The target is Immunity protein 10 from Acetivibrio, possibly a single domain of the full protein.

Target sequence: MSTKLISNFVFAGIEDDVIMVGFADDEFNTKEHLLLQKALEFDEQDIALGHDKVHITYIDELYSSYGGIIKFELINDVIEIQFDKDTAKKLHTEEQLKVMLPQGYDKANLIYHLELMFKDNTDTLFIK

The site spans a strand surface that includes Phe9, Phe11, Met20, His33 and Leu35, along with a short helix and several loops rich in acidic residues. The binder is a helical minibinder of 78 residues.

Starting binder sequence: MTAKEQFYLMPAFRTLIIKLEKLPGKPKEEARKLRREYYEEFKEIVAEANEFGFDEKETTLIHLKERAIRLLEEAAAQ

Structure prediction before any mutation:
């Protein structure tokens, strides 16, 4: 069974040198959210600790993960994310997560930040 | 608290946690100095969260705050 997030709020931007891409079911009464974060800069300690990877929070910080996105597709305004098995287990979710996007979201801004976030792993991101 | 306010605060806590996790790899005197700075940053983030109406319903922010506290305590014990 694949997990689905019906996102009515989309955020993408940079705050405090962190690239952020966020999705929430509702802006004002949020019950489900997905937040992806990646530092713009990292040093050798960061690499050794795994802080250079995309950080994933799906609903609960306790079950967050650094890394583990095998594929991120944005096709016809639908996002499909595939996690590796260990990451899906960490996140307490399925290996595949579908994110439905609201009408009128800022697609160009979302694409810009996704490309920046995955610049070191270009084979992960597919946009059509 | 709105999703926008949470998405603003979550990276602030994350960045602080990343910095705290690097303290064990630093010389002791530098780590002590940085820990004091990071504790001030922690208080600022919590104050900002309280301005947004932070309470026990925001479990993700609670867990981030608890993780930061744990790391600050570990650094103080060094």
């Amino acid at each position: 069974m694949s997990t689905k997030l019906i996102s009515n709020f989309v955020f993408a931007g940079i705050e405090d040198d962190v690239i952020m891409v966020g999705f929430a079911d509702d802006e004002f009464n949020t019950k489900e959210h997905l937040l992806l974060q990646k530092a713009l800069e990292f040093d050798e300690q960061d690499i050794a600790l795994g802080h250079d990877k995309v950080h994933i929070t799906y609903i609960d910080e306790l079950y967050s993960s650094y890394g583990g996105i095998i594929k991120f597709e944005l096709i016809n305004d639908v996002i499909e994310i595939q996690f590796d098995k260990d990451t899906a287990k960490k996140l307490h979710t399925e290996e595949q997560l579908k994110v439905m996007l609201p009408q009128g979201y800022d697609k160009a801004n979302l694409i810009y930040h996704l490309e920046l976030m995955f610049k070191d792993n270009t084979d992960t991101l597919f946009i059509k | 608290m709105t999703a926008k306010e949470q998405f603003y605060l979550m990276p602030a806590f994350r960045t602080l946690i990343i910095k705290l996790e690097k303290l064990p790899g630093k010389p002791k005197e530098e780590a002590r100095k940085l820990r004091r700075e990071y504790y001030e940053e922690f208080k600022e983030i919590v104050a900002e969260a309280n301005e947004f109406g932070f309470d026990e319903k925001e479990t993700t922010l609670i867990h981030l705050k608890e993780r930061a506290i744990r790391l600050l305590e570990e650094a103080a014990a060094q």

All structures and binding effects here are computed, and none has been checked by experiment. Each candidate makes replacements in the baseline, the best design so far.

## Candidate 1

What does T2F+E21F do to the starting binder?

Result: The pair is predicted to be strongly deleterious. Originally, binder Thr2 rests on target Phe28, and binder Glu21 hydrogen-bonds to target His51. With both phenylalanines, the model finds no reliable binding arrangement, and neither replacement can be singled out.

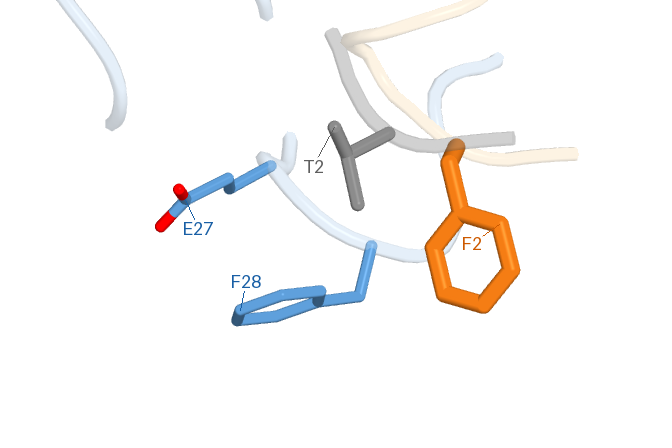
T2F near target Glu27 and Phe28, with the old side chain gray, the new one orange and target residues blue. Here and below, any dashes link polar atoms that lie close in one sampled model; the description keeps to bonds found in a majority of the models.

## Candidate 2

How does T60E, in the binder's third helix, fare?

Result: The predicted effect is strongly deleterious. Binder Thr60 hydrogen-bonds to the backbone of target Ile59 and lies against target Glu61. The glutamate version cannot be placed with confidence, perhaps because it brings negative charge to an already acidic loop.

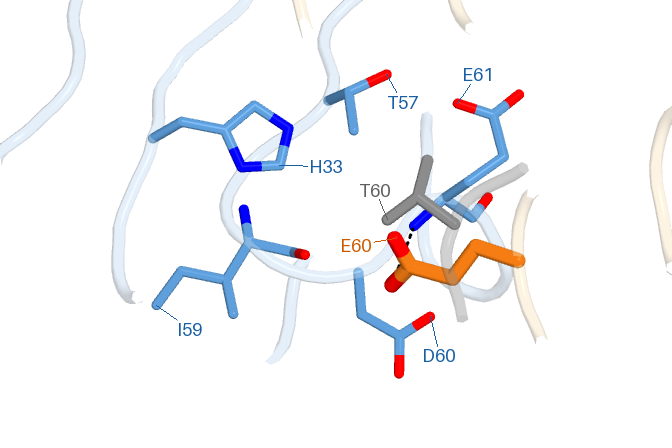
T60E with target Ile59, Asp60 and Glu61.

## Candidate 3

What follows from H63K, in the same helix?

Result: This replacement is predicted to be strongly deleterious. Binder His63 hydrogen-bonds to target Asp60 and touches Glu61 and Leu62. Lysine forms a salt bridge with Asp60 and keeps Leu62 but loses Glu61. A flexible chain may fit this loop less well than a ring, despite the complementary charge.

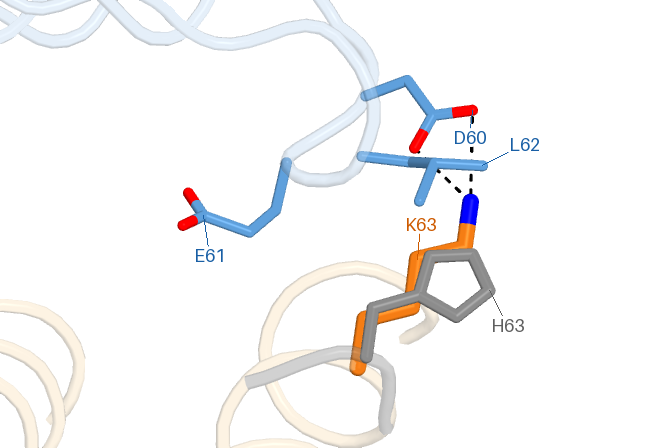
H63K with target Asp60, Glu61 and Leu62.

## Candidate 4

Does K26R, in a binder loop, make a difference?

Result: It is predicted to be neutral. Binder Lys26 hydrogen-bonds to target Gln45, whereas arginine only grazes it, so that bond probably contributes little. The baseline keeps lysine.

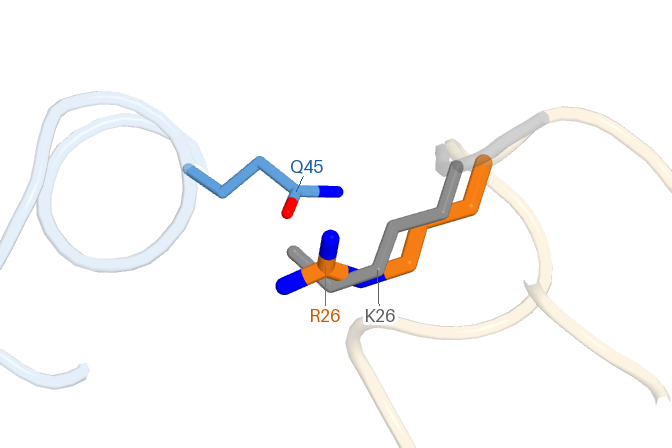
K26R beside target Gln45.

## Candidate 5

What is the effect of F7L, in the binder's first helix?

Result: The prediction is strongly deleterious. Binder Phe7 nestles among target Phe9, Phe11, Gly22, Phe23, His33 and Leu35. With leucine, no dependable complex emerges. The glycine likely leaves a hollow that a flat ring fills better than a smaller, branched group.

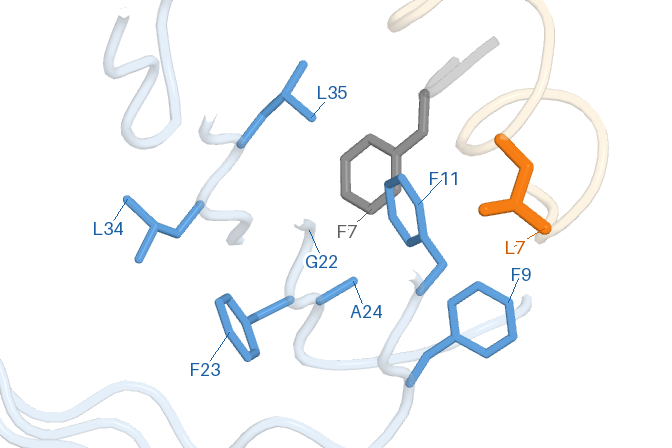
F7L among target Phe9, Phe11, Gly22, Phe23 and Leu35.

## Candidate 6

How does the first helix respond to K4R+Q6F?

Result: Together they are predicted to be beneficial, and both enter the baseline. Binder Arg4 keeps lysine's contact with target Phe9 and adds a salt bridge to Glu27. Binder Gln6 scarcely reached target Thr30, while Phe6 lies against target His33. Binder Arg14 also gains a hydrogen bond to target Tyr66. Charge pairing and ring packing may both help, but their shares are unknown.

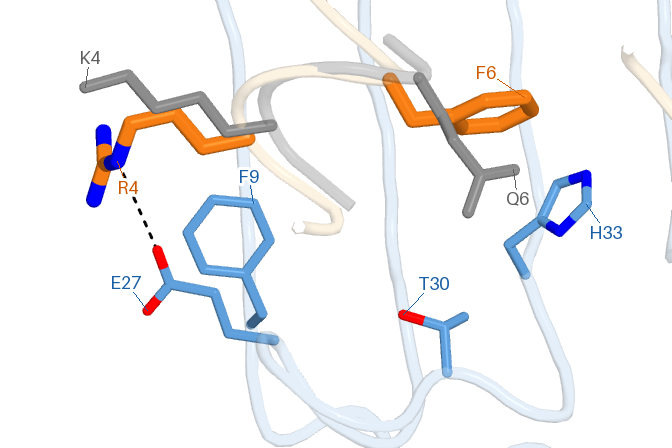
K4R+Q6F with target Phe9, Glu27, Thr30 and His33.

## Candidate 7

What does H63K do in this new baseline?

Result: Again it is predicted to be strongly deleterious. Lysine trades histidine's hydrogen bond to target Asp60 for a salt bridge and still touches Leu62. Binder His63 no longer contacts target Glu61 here, so losing that contact cannot explain both outcomes. Histidine's shape may matter, though the contacts leave the cause open.

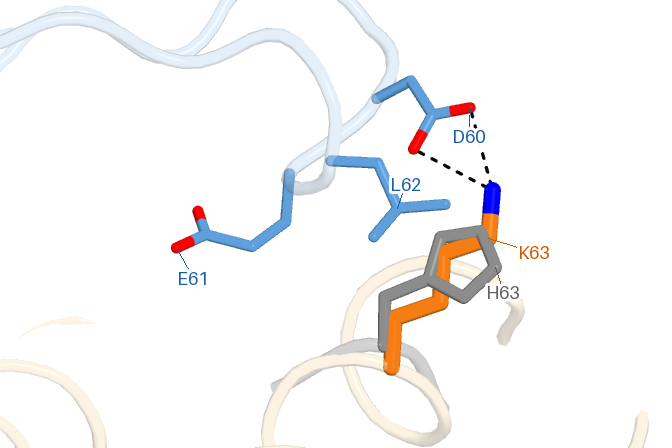
H63K beside target Asp60, Glu61 and Leu62.

## Candidate 8

What comes of L64V, in the third helix?

Result: Valine is predicted to be beneficial and is carried forward. Like leucine, it sits against target Glu61, while binder Phe6 newly reaches target Leu35. The shorter side chain might let the binder settle differently, but the local contact does not explain the gain.

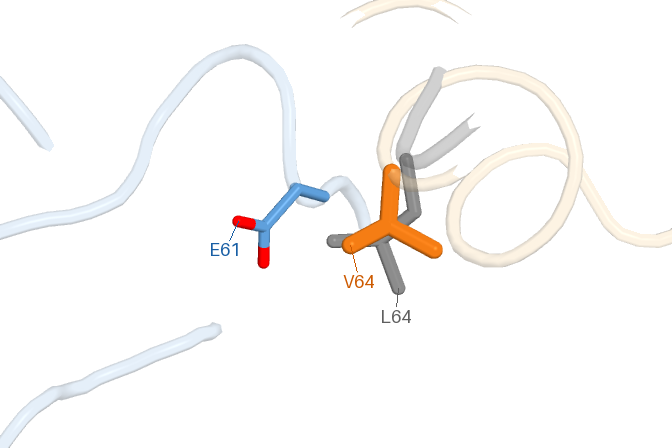
L64V against target Glu61.

## Candidate 9

How does P11R, within the first helix, change the prediction?

Result: The replacement is predicted to be beneficial and joins the baseline. Binder Pro11 touches target Glu15, Val18 and Met20. Arginine keeps the two hydrophobic contacts, reaches Gln37 and forms salt bridges with Glu15 and Asp16. Binder Arg4 also switches its salt bridge from target Glu27 to Glu15.

Arginine's long stem and charged tip seem suited to a nonpolar patch with an acidic rim. Removing proline may also steady the helix.

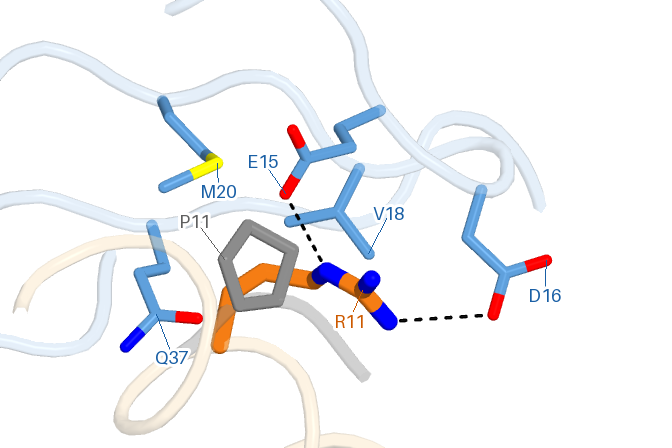
P11R with target Glu15, Asp16, Val18, Met20 and Gln37.

## Candidate 10

What happens with A3M+F6Y, near the binder's amino terminus?

Result: This combination is predicted to be deleterious. Binder Met3 keeps alanine's contacts with target Phe9 and Glu27 and adds Ala24, Thr30 and His33. Binder Tyr6, like phenylalanine, meets target His33. However, binder Arg4 loses its salt bridge, and binder Phe7 loses target Phe23. Extra bulk may displace the helix, though either replacement could be responsible.

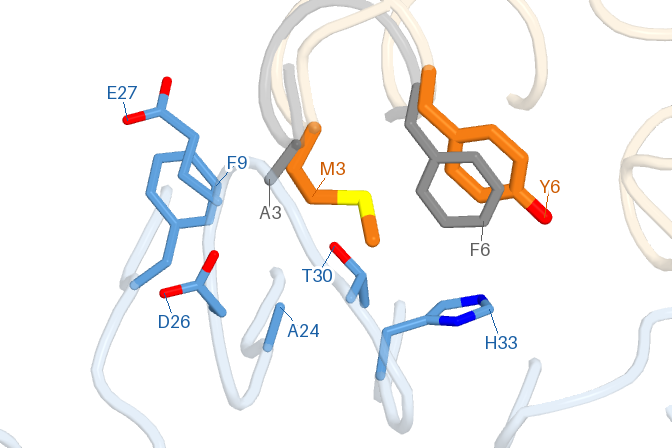
A3M+F6Y with target Phe9, Ala24, Glu27, Thr30 and His33.

## Candidate 11

What does E21Y do farther along the first helix?

Result: Its predicted effect is neutral, so glutamate stays. Tyrosine packs against target His51 in place of a hydrogen bond, and binder Lys26 loses its bond to target Gln45. Neither bond appears essential, and an aromatic ring can evidently be tolerated here.

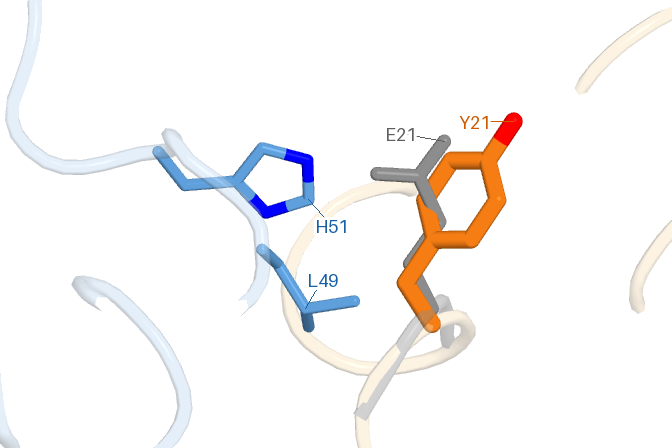
E21Y near target Leu49 and His51.

## Candidate 12

How does F7W compare with the baseline?

Result: Tryptophan is predicted to be deleterious. It retains all of binder Phe7's partners, adds target Ala24 and hydrogen-bonds to target His33. These contacts do not account for the decline, although the larger ring may strain the fit.

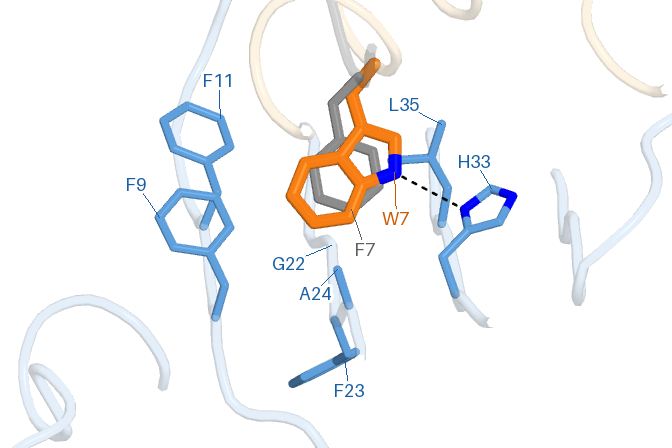
F7W among target Phe9, Phe11, Ala24, His33 and Leu35.

## Candidate 13

What is the outcome of F7V+R67E, spanning the first and third helices?

Result: The pair is predicted to be strongly deleterious. Of phenylalanine's target partners, binder Val7 keeps only Phe11 and Leu35. Binder Arg67 forms a salt bridge and a backbone hydrogen bond with target Glu61, whereas Glu67 puts a like charge nearby. Binder Arg4 and Arg11 also lose their bridges to target Glu15. Poor filling and repulsion could both contribute.

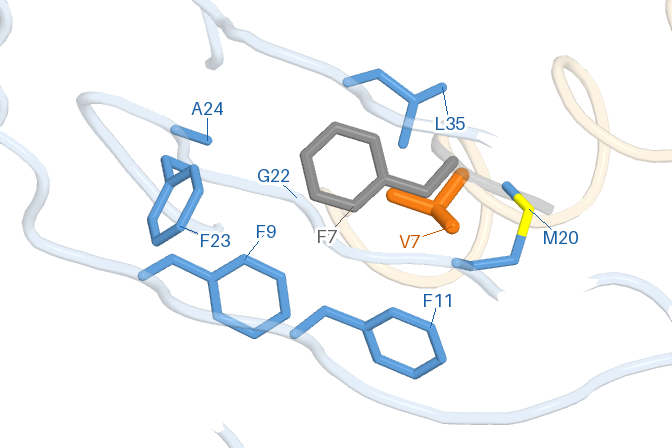
F7V with target Phe9, Phe11, Gly22, Phe23 and Leu35.

## Candidate 14

What about M10Q+R67E?

Result: These replacements are predicted to be deleterious together. Binder Met10 lies against target Leu35 and Glu61. Glutamine keeps Leu35 and hydrogen-bonds to target His33 but leaves Glu61. Binder Glu67 makes no lasting target contact, and binder Thr60 loses its bond to the Glu61 backbone. A looser hold on that loop is plausible, but the two effects cannot be separated.

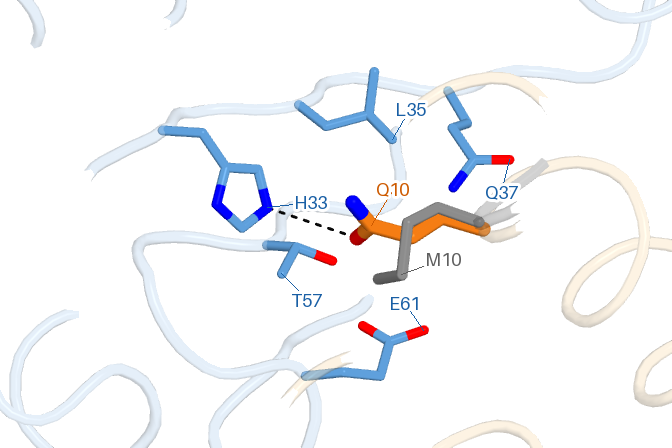
M10Q with target His33, Leu35 and Glu61.

## Candidate 15

How does R67Y, in the third helix, turn out?

Result: Tyrosine is predicted to be neutral, and the baseline keeps arginine. Binder Tyr67 gives up both bonds to target Glu61 and finds no stable partner. Those bonds therefore seem dispensable, so any cost of glutamate here more likely comes from its negative charge.

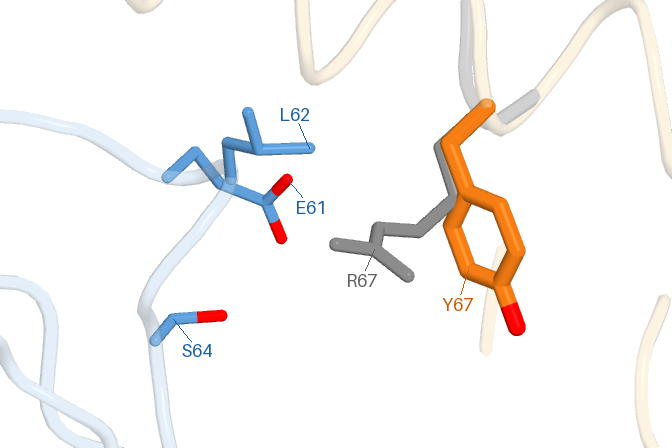
R67Y near target Glu61, Leu62 and Ser64.

## Candidate 16

What does F7V do alone?

Result: By itself it is predicted to be deleterious. Binder Val7 again reaches only target Phe11 and Leu35, and both salt bridges to target Glu15 disappear, suggesting that the ring helps position its neighbors. The decline is smaller than for F7V+R67E, implying that R67E adds its own penalty there.

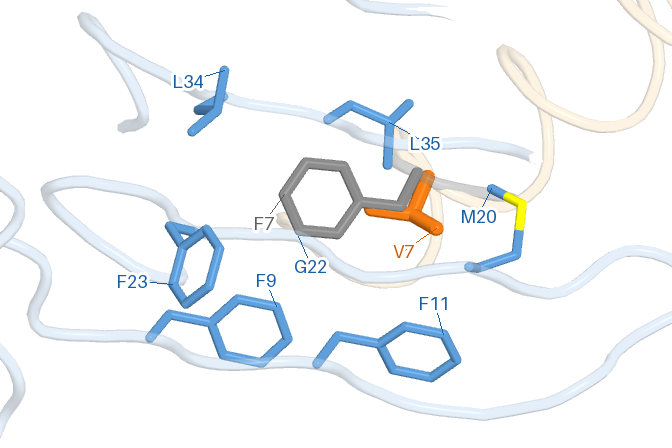
F7V among target Phe9, Phe11, Gly22, Phe23 and Leu35.

## What the target favors

The best design is candidate 9, carrying K4R+Q6F+P11R+L64V. It is predicted to bind far better than the start, with a confidently modeled interface.

Final binder sequence: MTAREFFYLMRAFRTLIIKLEKLPGKPKEEARKLRREYYEEFKEIVAEANEFGFDEKETTLIHVKERAIRLLEEAAAQ

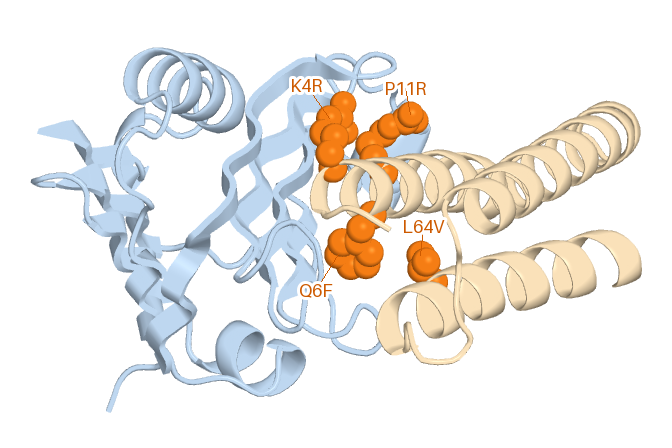
The final complex, with the target pale blue, the binder pale orange and side chains that differ from the start as orange spheres.

The predictions favor a first helix anchored by binder Phe7 in the hollow around target Gly22, where smaller aliphatic groups and tryptophan all do worse. Beside it, they favor arginine at binder position 11, reaching across target Val18 and Met20 to Glu15 and Asp16. Binder Arg4 and Phe6 are supported as a pair. Binder Arg14 and Lys22 also pair with target acids, but neither is varied.

Against the target's Asp60–Glu61 loop, the predictions favor Thr60, His63 and Val64 on the binder. They disfavor glutamate at binder position 60 and probably 67, yet positive charge is no guarantee, as lysine at 63 shows. Binder positions 21, 26 and 67 each tolerate an alternative. Extra contacts alone are a poor guide: this target appears to want a ring of the right size, with basic side chains where they fit its acidic rim.